Side-chain replacements in an antibody against a clostridial UPF0033 protein

The target was a UPF0033 domain-containing protein from Clostridia: MIWELISFGEICPLPLLKAIEKYKKMEKGDVLKIVVDHSCSLKNIQEYFLKLNCSVEIDEVLNGVWEIYIKK

The starting antibody Fv, numbered sequentially along each chain, was: VH: EVQLVQSGPEVKKPGASIKVSCRASGYTFTKYVMTWVRQAPGQGLEWMGWIIVEYGYANSAQKFQGRVTMTTDTSTSTAYMEVRSLRSDDTAVYYCARADPDDPYSLSLAYWGQGTLVTVSS VL: DIVMTQSPLSLPVTLGQPASISCRSSRGVVTRKGTNVLNWFQQRPGQSPRRLIHNASNRSSGVPDRFSGSGSRTDFTLKISRVEAEDVGVYYCMQIYDEPPTFGQGTKVEIK

Backbone model:
């Protein structure tokens, strides 16, 4: 199952907090797709979920817009 | 009433560590981000970092990474900020500050502790 | 890092007269949703900072209506319509748009 979080115009640490709330509801093997437009969120989200031993994949899909994929 | 009560002033020698406490009351401690800011004597304000209390995730300014650790004890509603390998230019008043009640996950510094003077001298 | 530049750095004012403090950021501090994430703080002598204004123009709870904030993107202003003796202190702008959050150098307001 793919969960989605759109976090445009939101600043750190708000996108991370929303990502964690979605992640808590996910089942093992689910993927969370996060769309952010603020680079500090890349660092916070990647660092947090790597410490949980999640696979984290980041793509810059437009200039200044990133998609982050977290697998539970 | 929201209160942030910090530990008292301290004098330290270069190379030592300091751990400043910030005891919170009057609100749900785990629902807010706690921020640390310092002010050298006669100088302006400098952001040090924040901790998301509920999840124990801390982020500090790059200049402090490797020397600063931010933690909490939710059983006592207390935030801690430790600076290791102190130098004379770490002499400052250290403040804890809490987010706005209308945006509990924001870095907006609506409420401030009274400050803790840390003096580093040989 | 976003540099916040305040002017003037020292502002002697006559009691009862208006005061105006400028804050300029090196980059826009406005989100895609149009929010200017710029705060103003007052630090009275010997006290902790107190937030006056959030999001450029929103007066914080308990702050007298003689304080107002305005501006957008890179240019912001804090105004005191009629300065009172209790307004002596240092005023700081702060952006929280990008990490690290940064403060201006401060503007010292004093009664002349």
């Amino acid at each position: 199952m793919i969960w989605e979080l759109i976090s445009f115009g939101e600043i750190c640490p708000l996108p991370l907090l929303k990502a964690i709330e979605k992640y808590k509801k996910m089942e093992k093997g689910d993927v969370l797709k996060i769309v952010v437009d603020h680079s500090c969120s890349l660092k916070n989200i990647q660092e947090y979920f790597l410490k949980l031993n999640c696979s984290v994949e980041i793509d810059e899909v437009l200039n200044g817009v990133w998609e982050i994929y977290i697998k539970k | 009433e929201v209160q942030l009560v910090q530990s008292g002033p301290e004098v330290k020698k270069p190379g030592a560590s300091i751990k400043v406490s910030c005891r919170a009351s009057g609100y749900t401690f785990t629902k807010y981000v706690m921020t640390w800011v310092r002010q050298a004597p006669g100088q302006g304000l400098e952001w040090m970092g924040w901790i998301i209390v509920e999840y124990g995730y801390a982020n500090s300014a790059q200049k402090f990474q490797g020397r600063v650790t931010m933690t909490t004890d939710t059983s006592t509603s207390t935030a801690y900020m430790e600076v290791r390998s102190l130098r004379s230019d770490d002499t400052a008043v250290y403040y804890c500050a809490r987010a706005d009640p209308d945006d509990p996950y924001s870095l907006s510094l609506a409420y401030w502790g009274q400050g803790t003077l840390v003096t580093v001298s040989s | 890092d976003i540099v916040m530049t305040q002017s003037p750095l020292s502002l002697p004012v006559t009691l009862g007269q208006p005061a105006s403090i400028s804050c300029r950021s090196s980059r826009g501090v406005v989100t895609r949703k149009g929010t200017n994430v710029l705060n103003w703080f007052q630090q009275r002598p010997g006290q902790s900072p107190r937030r006056l204004i959030h999001n450029a123009s929103n007066r914080s709870s308990g702050v007298p209506d003689r304080f107002s904030g305005s501006g957008s993107r890179t240019d912001f202003t804090l105004k005191i319509s009629r300065v009172e003796a209790e307004d002596v202190g240092v005023y700081y702008c702060m952006q929280i748009y990008d990490e690290p959050p940064t403060f201006g150098q401060g503007t010292k307001v004093e009664i002349k």

The site had a hydrophobic patch formed by Pro13 and the helical residues Leu16, Leu17, Ile20 and Tyr48, edged by Lys24, Asn44 and Glu47. The heavy chain covered this patch, while the light chain met loops bearing Gly9, Ile11, Asp37 and His38. All structures and effects here came from prediction, and binding was never measured.

The first variant, heavy-chain K31D, was predicted to bind more tightly than the start. Neither side chain steadily touched the target, and heavy-chain Glu54 and Tyr55 lost their contacts with target Lys24, so the contacts did not explain the gain. This became the current lead.

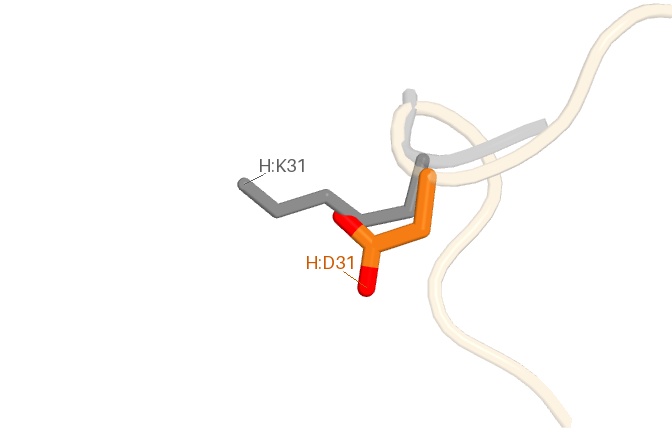
Heavy-chain K31D, with no target residue close enough to draw; close-ups show old side chains in gray, new ones in orange and target residues in blue. Here and below, any dashes link polar atoms that lie close in one sampled model; the discussion ignores those that don't recur across predictions.

Heavy-chain Y105D was expected to reduce affinity. The tyrosine, in CDR-H3, had rested against target Leu14 and Leu17, whereas aspartate made no lasting contact. A short, charged side chain was probably poor cover for those leucines.

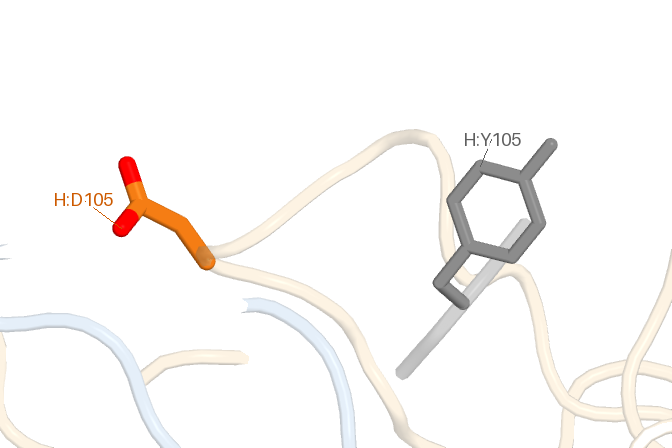
Heavy-chain Y105D, with the old binder laid onto the new pose and no target residue in range.

Heavy-chain Y55F/Y57R with light-chain Y97T was predicted to bind far more weakly, and no reliable complex emerged. In the current lead, Tyr55 covered target Leu17 and Ile20, and Tyr97 held His38. Tyr57 lay against Leu16 and Tyr48 and hydrogen-bonded to Asn44 and Glu47. With all three altered, no single replacement could be blamed.

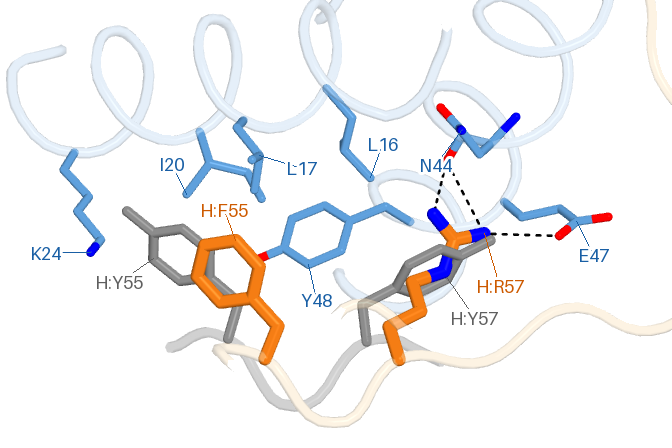
Heavy-chain Y55F/Y57R beside target Leu16, Leu17, Ile20, Asn44, Glu47 and Tyr48.

Heavy-chain V33I/I52Y/N59W left predicted affinity about the same. Ile33 reached target Pro13 and Leu17 where valine had only grazed Pro13. Tyr52 kept Leu17 but traded Pro13 and Leu16 for a hydrogen bond to Glu21, and Trp59 gave up the asparagine's bond to Lys43. Gains and losses seemed to cancel, and the current lead stayed.

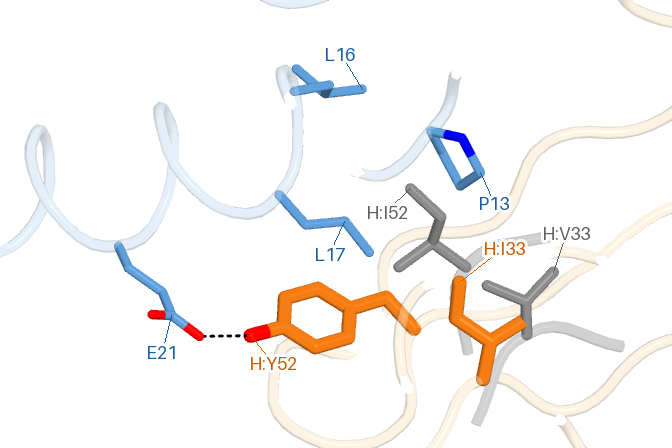
Heavy-chain V33I/I52Y beside target Pro13, Leu16, Leu17 and Glu21.

Heavy-chain W50D/Y57N with light-chain R32N was expected to reduce affinity sharply. The model could not place this variant with confidence. It lacked the tryptophan that had covered target Pro13 and Asn44, the ring beside Leu16, and the arginine paired with Asp37. Small polar residues presumably could not do those jobs.

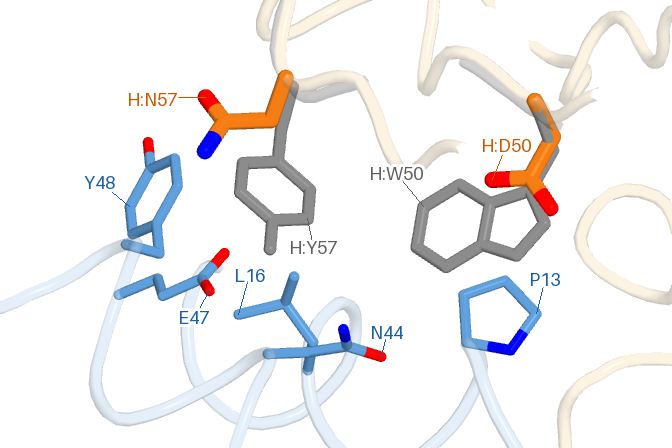
Heavy-chain W50D/Y57N, laid onto the earlier design's pose, beside target Pro13, Leu16, Asn44, Glu47 and Tyr48.

For heavy-chain Y57N with light-chain D98N, the prediction was much weaker binding, with no dependable pose. Asp98 had no steady target contact in the current lead, so suspicion fell on position 57, where asparagine offered little surface for target Leu16 and Tyr48.

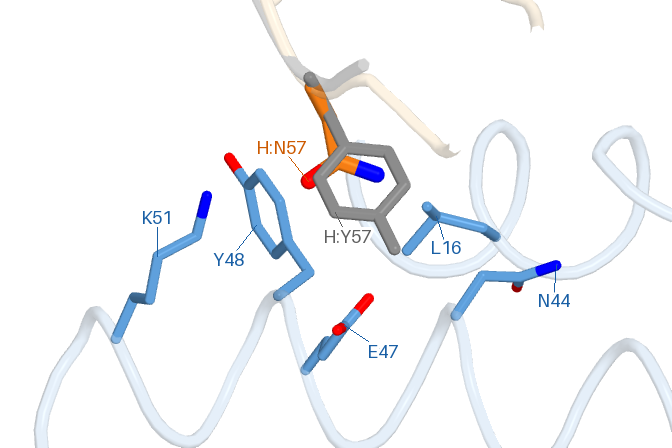
Heavy-chain Y57N beside target Leu16, Asn44, Glu47, Tyr48 and Lys51.

Heavy-chain N59Q with light-chain R32H was predicted to bind far more weakly, its placement uncertain. Asn59 had hydrogen-bonded to target Lys43, and Arg32 had formed a salt bridge with Asp37. Histidine, shorter and mostly neutral, would struggle to keep that bridge, though its effect was not isolated.

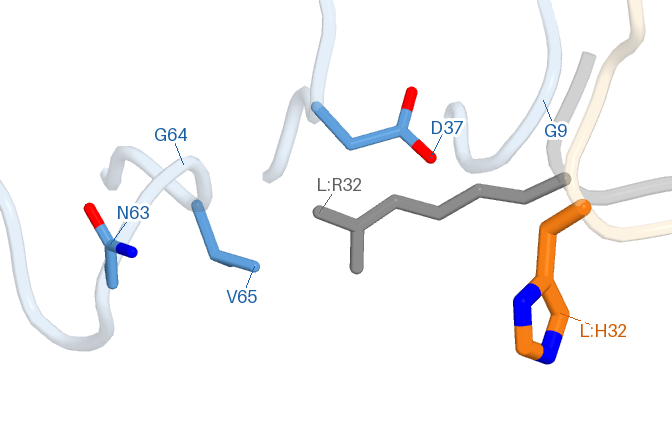
Light-chain R32H, laid onto the earlier design's pose, near target Gly9, Asp37 and Asn63.

Light-chain K33Y was expected to reduce affinity. The lysine, in CDR-L1, had touched target Gly9 and formed a salt bridge with Glu10. Tyrosine kept Gly9 and reached Phe8 but lost the bridge, suggesting that charge was worth more here than extra packing.

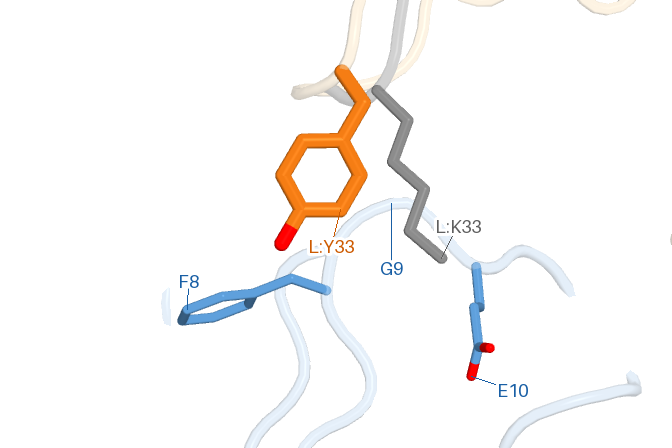
Light-chain K33Y beside target Phe8, Gly9 and Glu10.

A large drop in affinity was predicted for heavy-chain Y57D with light-chain K33R, which found no convincing pose. Arginine preserved the charge that had faced target Glu10. Aspartate was the likelier cause, since it removed the ring from Leu16 and Tyr48 and would put a negative charge near Glu47.

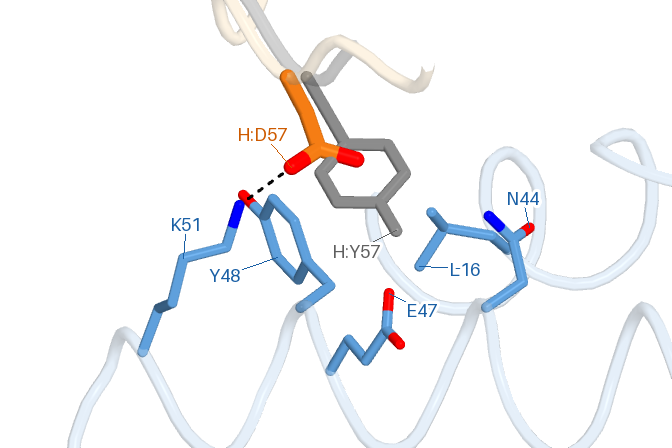
Heavy-chain Y57D beside target Leu16, Asn44, Glu47, Tyr48 and Lys51.

Heavy-chain L107S with light-chain V37I/E99I was predicted to bind much more weakly. Leu107 had contacted target Pro13, Val37 had met Ile11, and Glu99 had lain against Cys40. Without a trustworthy structure, lost packing could not be told apart from crowding by the branched isoleucines.

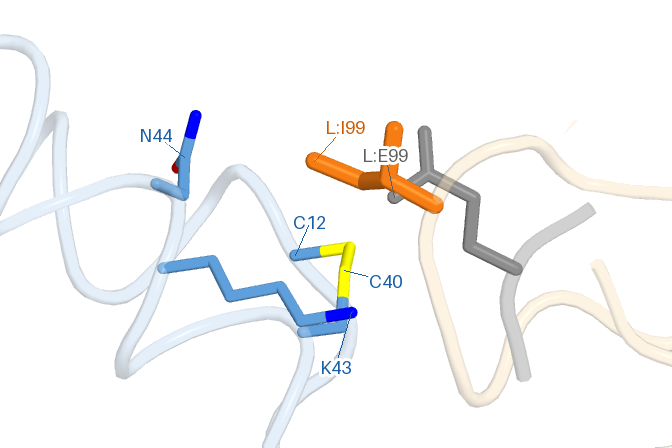
Light-chain E99I beside target Cys12, Cys40, Lys43 and Asn44.

Heavy-chain Y55M/N59Q was expected to reduce affinity greatly, and its binding mode was unresolved. Flexible methionine may have covered target Leu17 and Ile20 less well than the tyrosine ring. However, N59Q, at the residue that had bonded to Lys43, had now appeared in two poorly ranked variants and could also have contributed.

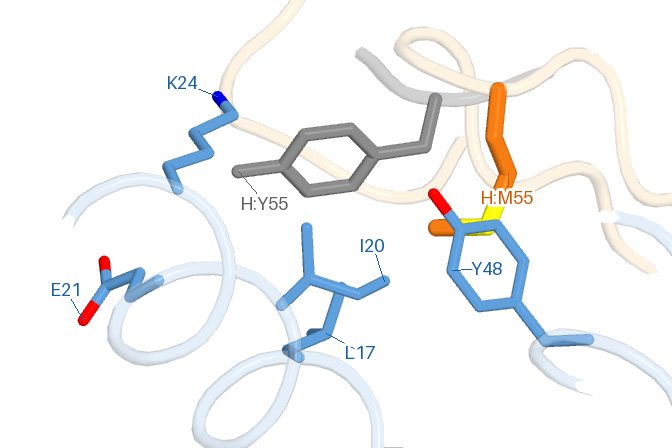
Heavy-chain Y55M beside target Leu17, Ile20, Glu21, Lys24 and Tyr48.

Heavy-chain Y57F/L107Q with light-chain I96R made little difference to predicted affinity. Phenylalanine still met target Leu16, Glu47 and Tyr48 without the tyrosine's hydrogen bonds, suggesting that the ring mattered more than the hydroxyl. Gln107 left Pro13 and only brushed Cys12, while Arg96 touched Ile11 as isoleucine had. The variant was not kept.

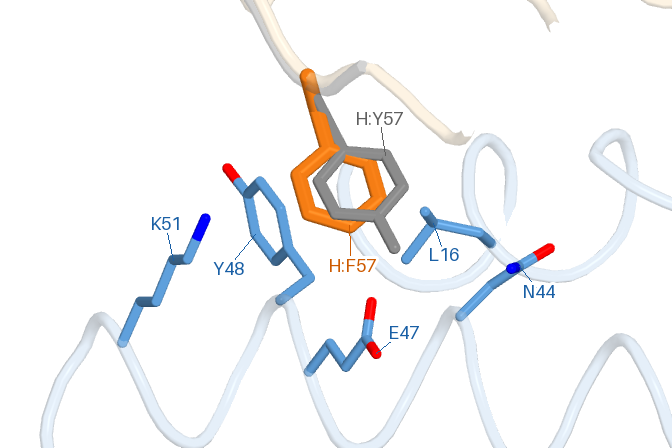
Heavy-chain Y57F beside target Leu16, Asn44, Glu47, Tyr48 and Lys51.

Light-chain T31V/Y97P was predicted to bind far more weakly, with no credible pose. Thr31 had sat against target Gly9, and Tyr97 had held His38 through packing and a backbone hydrogen bond. Proline lacks an amide hydrogen and constrains the backbone, so it may have distorted CDR-L3, although the valine could also have mattered.

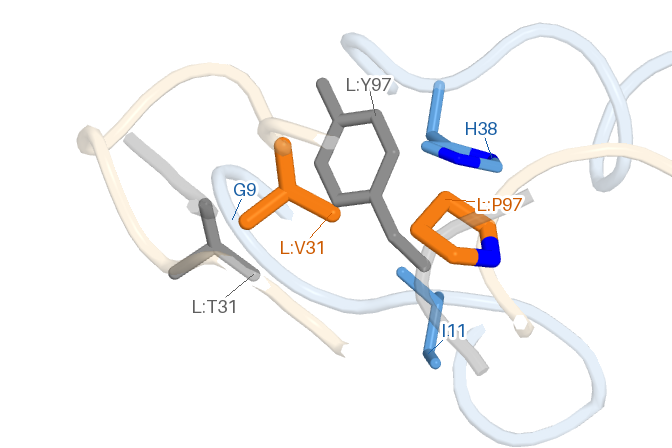
Light-chain T31V/Y97P beside target Gly9, Ile11 and His38.

Heavy-chain Y57F/D100T/L107Q was expected to enhance affinity and became the current lead. Phe57 again lay against target Leu16, Glu47 and Tyr48, Gln107 skimmed Cys12 and Pro13, and neither residue at position 100 made steady contact. Light-chain Glu99 gained Cys12, but hydrogen bonds to Lys43 and His38 disappeared. Compared with the earlier Y57F/L107Q variant, this one added D100T and kept light-chain Ile96; either difference might have helped.

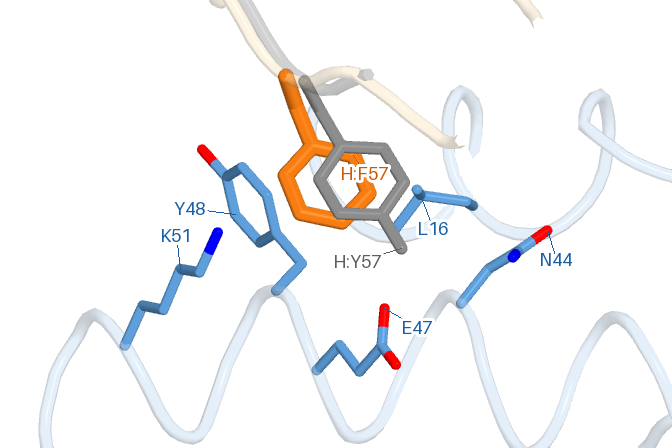
Heavy-chain Y57F beside target Leu16, Asn44, Glu47, Tyr48 and Lys51.

With light-chain P101S, predicted affinity was essentially unchanged. Neither proline nor serine engaged the target from this CDR-L3 position, and the replacement was not carried forward.

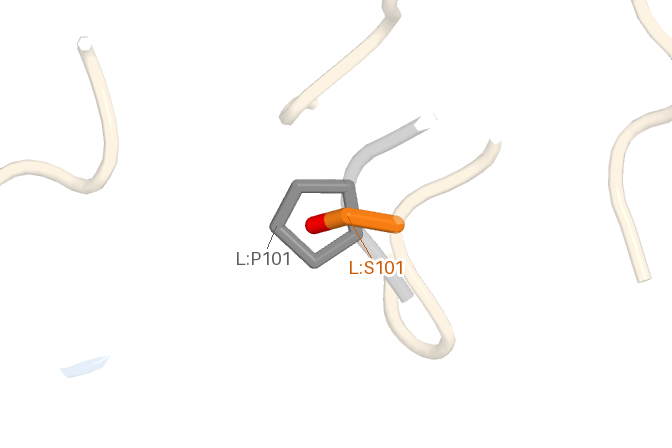
Light-chain P101S, with no target residue in range.

Heavy-chain P104M with light-chain Y97N was predicted to bind more tightly, and both replacements entered the current lead. Tyr97 had by then only rested against target His38, whereas Asn97 hydrogen-bonded to it through both backbone and side chain. A small amide plausibly suited the polar histidine. Position 104 stayed out of contact, but an indirect effect of replacing its proline remained possible.

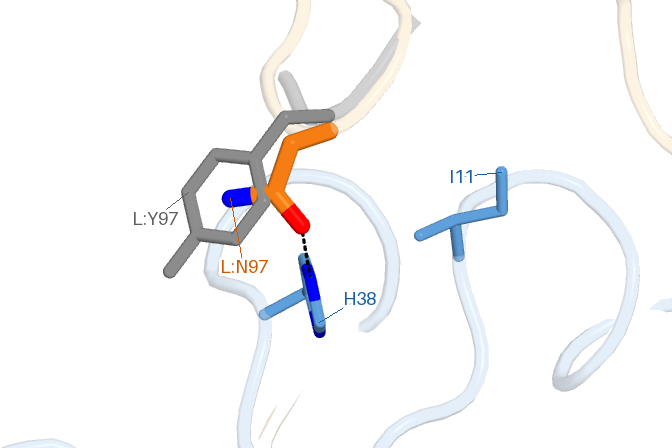
Light-chain Y97N beside target Ile11 and His38.

Heavy-chain Y55K/F57Y with light-chain I96T was expected to reduce affinity severely, and no pose could be trusted. Tyrosine had been accommodated at 57 before, which pointed toward the other replacements. Lysine would bring a positive charge to where Tyr55 had covered target Leu17 and Ile20 and bonded to Lys24, while threonine offered Ile11 less hydrophobic surface.

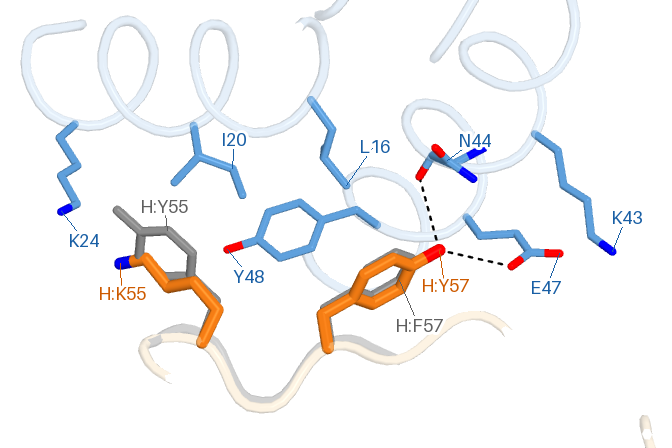
Heavy-chain Y55K/F57Y beside target Leu16, Ile20, Lys24, Asn44, Glu47 and Tyr48.

Heavy-chain Y55I was predicted to bind more weakly. Isoleucine kept target Ile20 and picked up Tyr48, but lost Leu17 and the hydrogen bond to Lys24, which instead paired with heavy-chain Glu54. Hydrophobicity alone apparently could not replace the tyrosine's reach and polar tip.

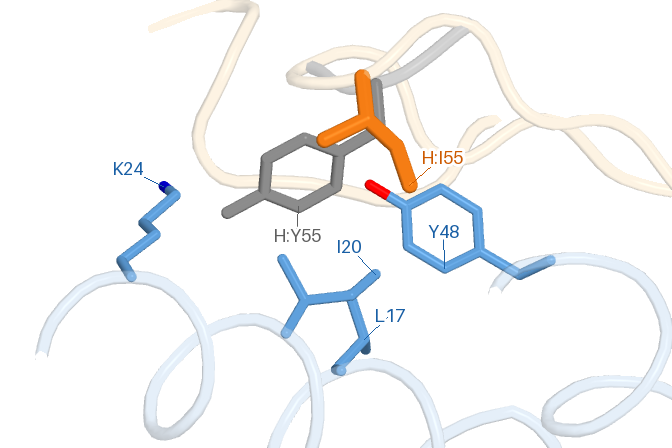
Heavy-chain Y55I beside target Leu17, Ile20, Lys24 and Tyr48.

The best design carried heavy-chain K31D/Y57F/D100T/P104M/L107Q and light-chain Y97N. It had a confidently modelled interface and was predicted to bind far more tightly than the start: VH: EVQLVQSGPEVKKPGASIKVSCRASGYTFTDYVMTWVRQAPGQGLEWMGWIIVEYGFANSAQKFQGRVTMTTDTSTSTAYMEVRSLRSDDTAVYYCARATPDDMYSQSLAYWGQGTLVTVSS VL: DIVMTQSPLSLPVTLGQPASISCRSSRGVVTRKGTNVLNWFQQRPGQSPRRLIHNASNRSSGVPDRFSGSGSRTDFTLKISRVEAEDVGVYYCMQINDEPPTFGQGTKVEIK

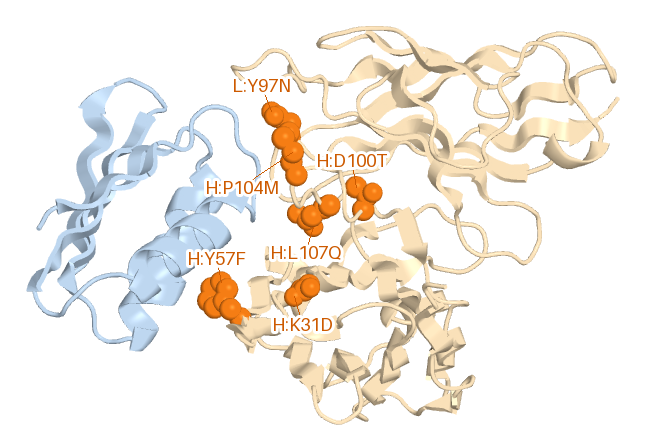
The final complex, with the target pale blue, the binder pale orange and side chains differing from the start as orange spheres.

Overall, the predictions favored large, mostly aromatic heavy-chain residues over the target's hydrophobic patch: Trp50 on Pro13, Ile52 on Leu16 and Leu17, Tyr55 across Leu17 and Ile20, and Tyr105 on Leu14 and Leu17. Position 57 appeared to need a ring against Leu16 and Tyr48, with the hydroxyl optional. On the light chain, they favored positive Arg32 and Lys33 opposite target Asp37 and Glu10, and a hydrogen-bonding Asn97 at His38, supported by Thr31 on Gly9, Ile96 on Ile11 and Glu99 on Cys40. Heavy-chain Asp31 also helped, for reasons the contacts did not reveal.

The predictions argued against aspartate at heavy-chain 105, isoleucine at heavy-chain 55, and trading the charge at light-chain 33 for an aromatic ring. Less certainly, because other replacements came with them, they disfavored charged or small polar residues at heavy-chain 50, 55 and 57, glutamine at heavy-chain 59, loss of light-chain Arg32 and proline at light-chain 97.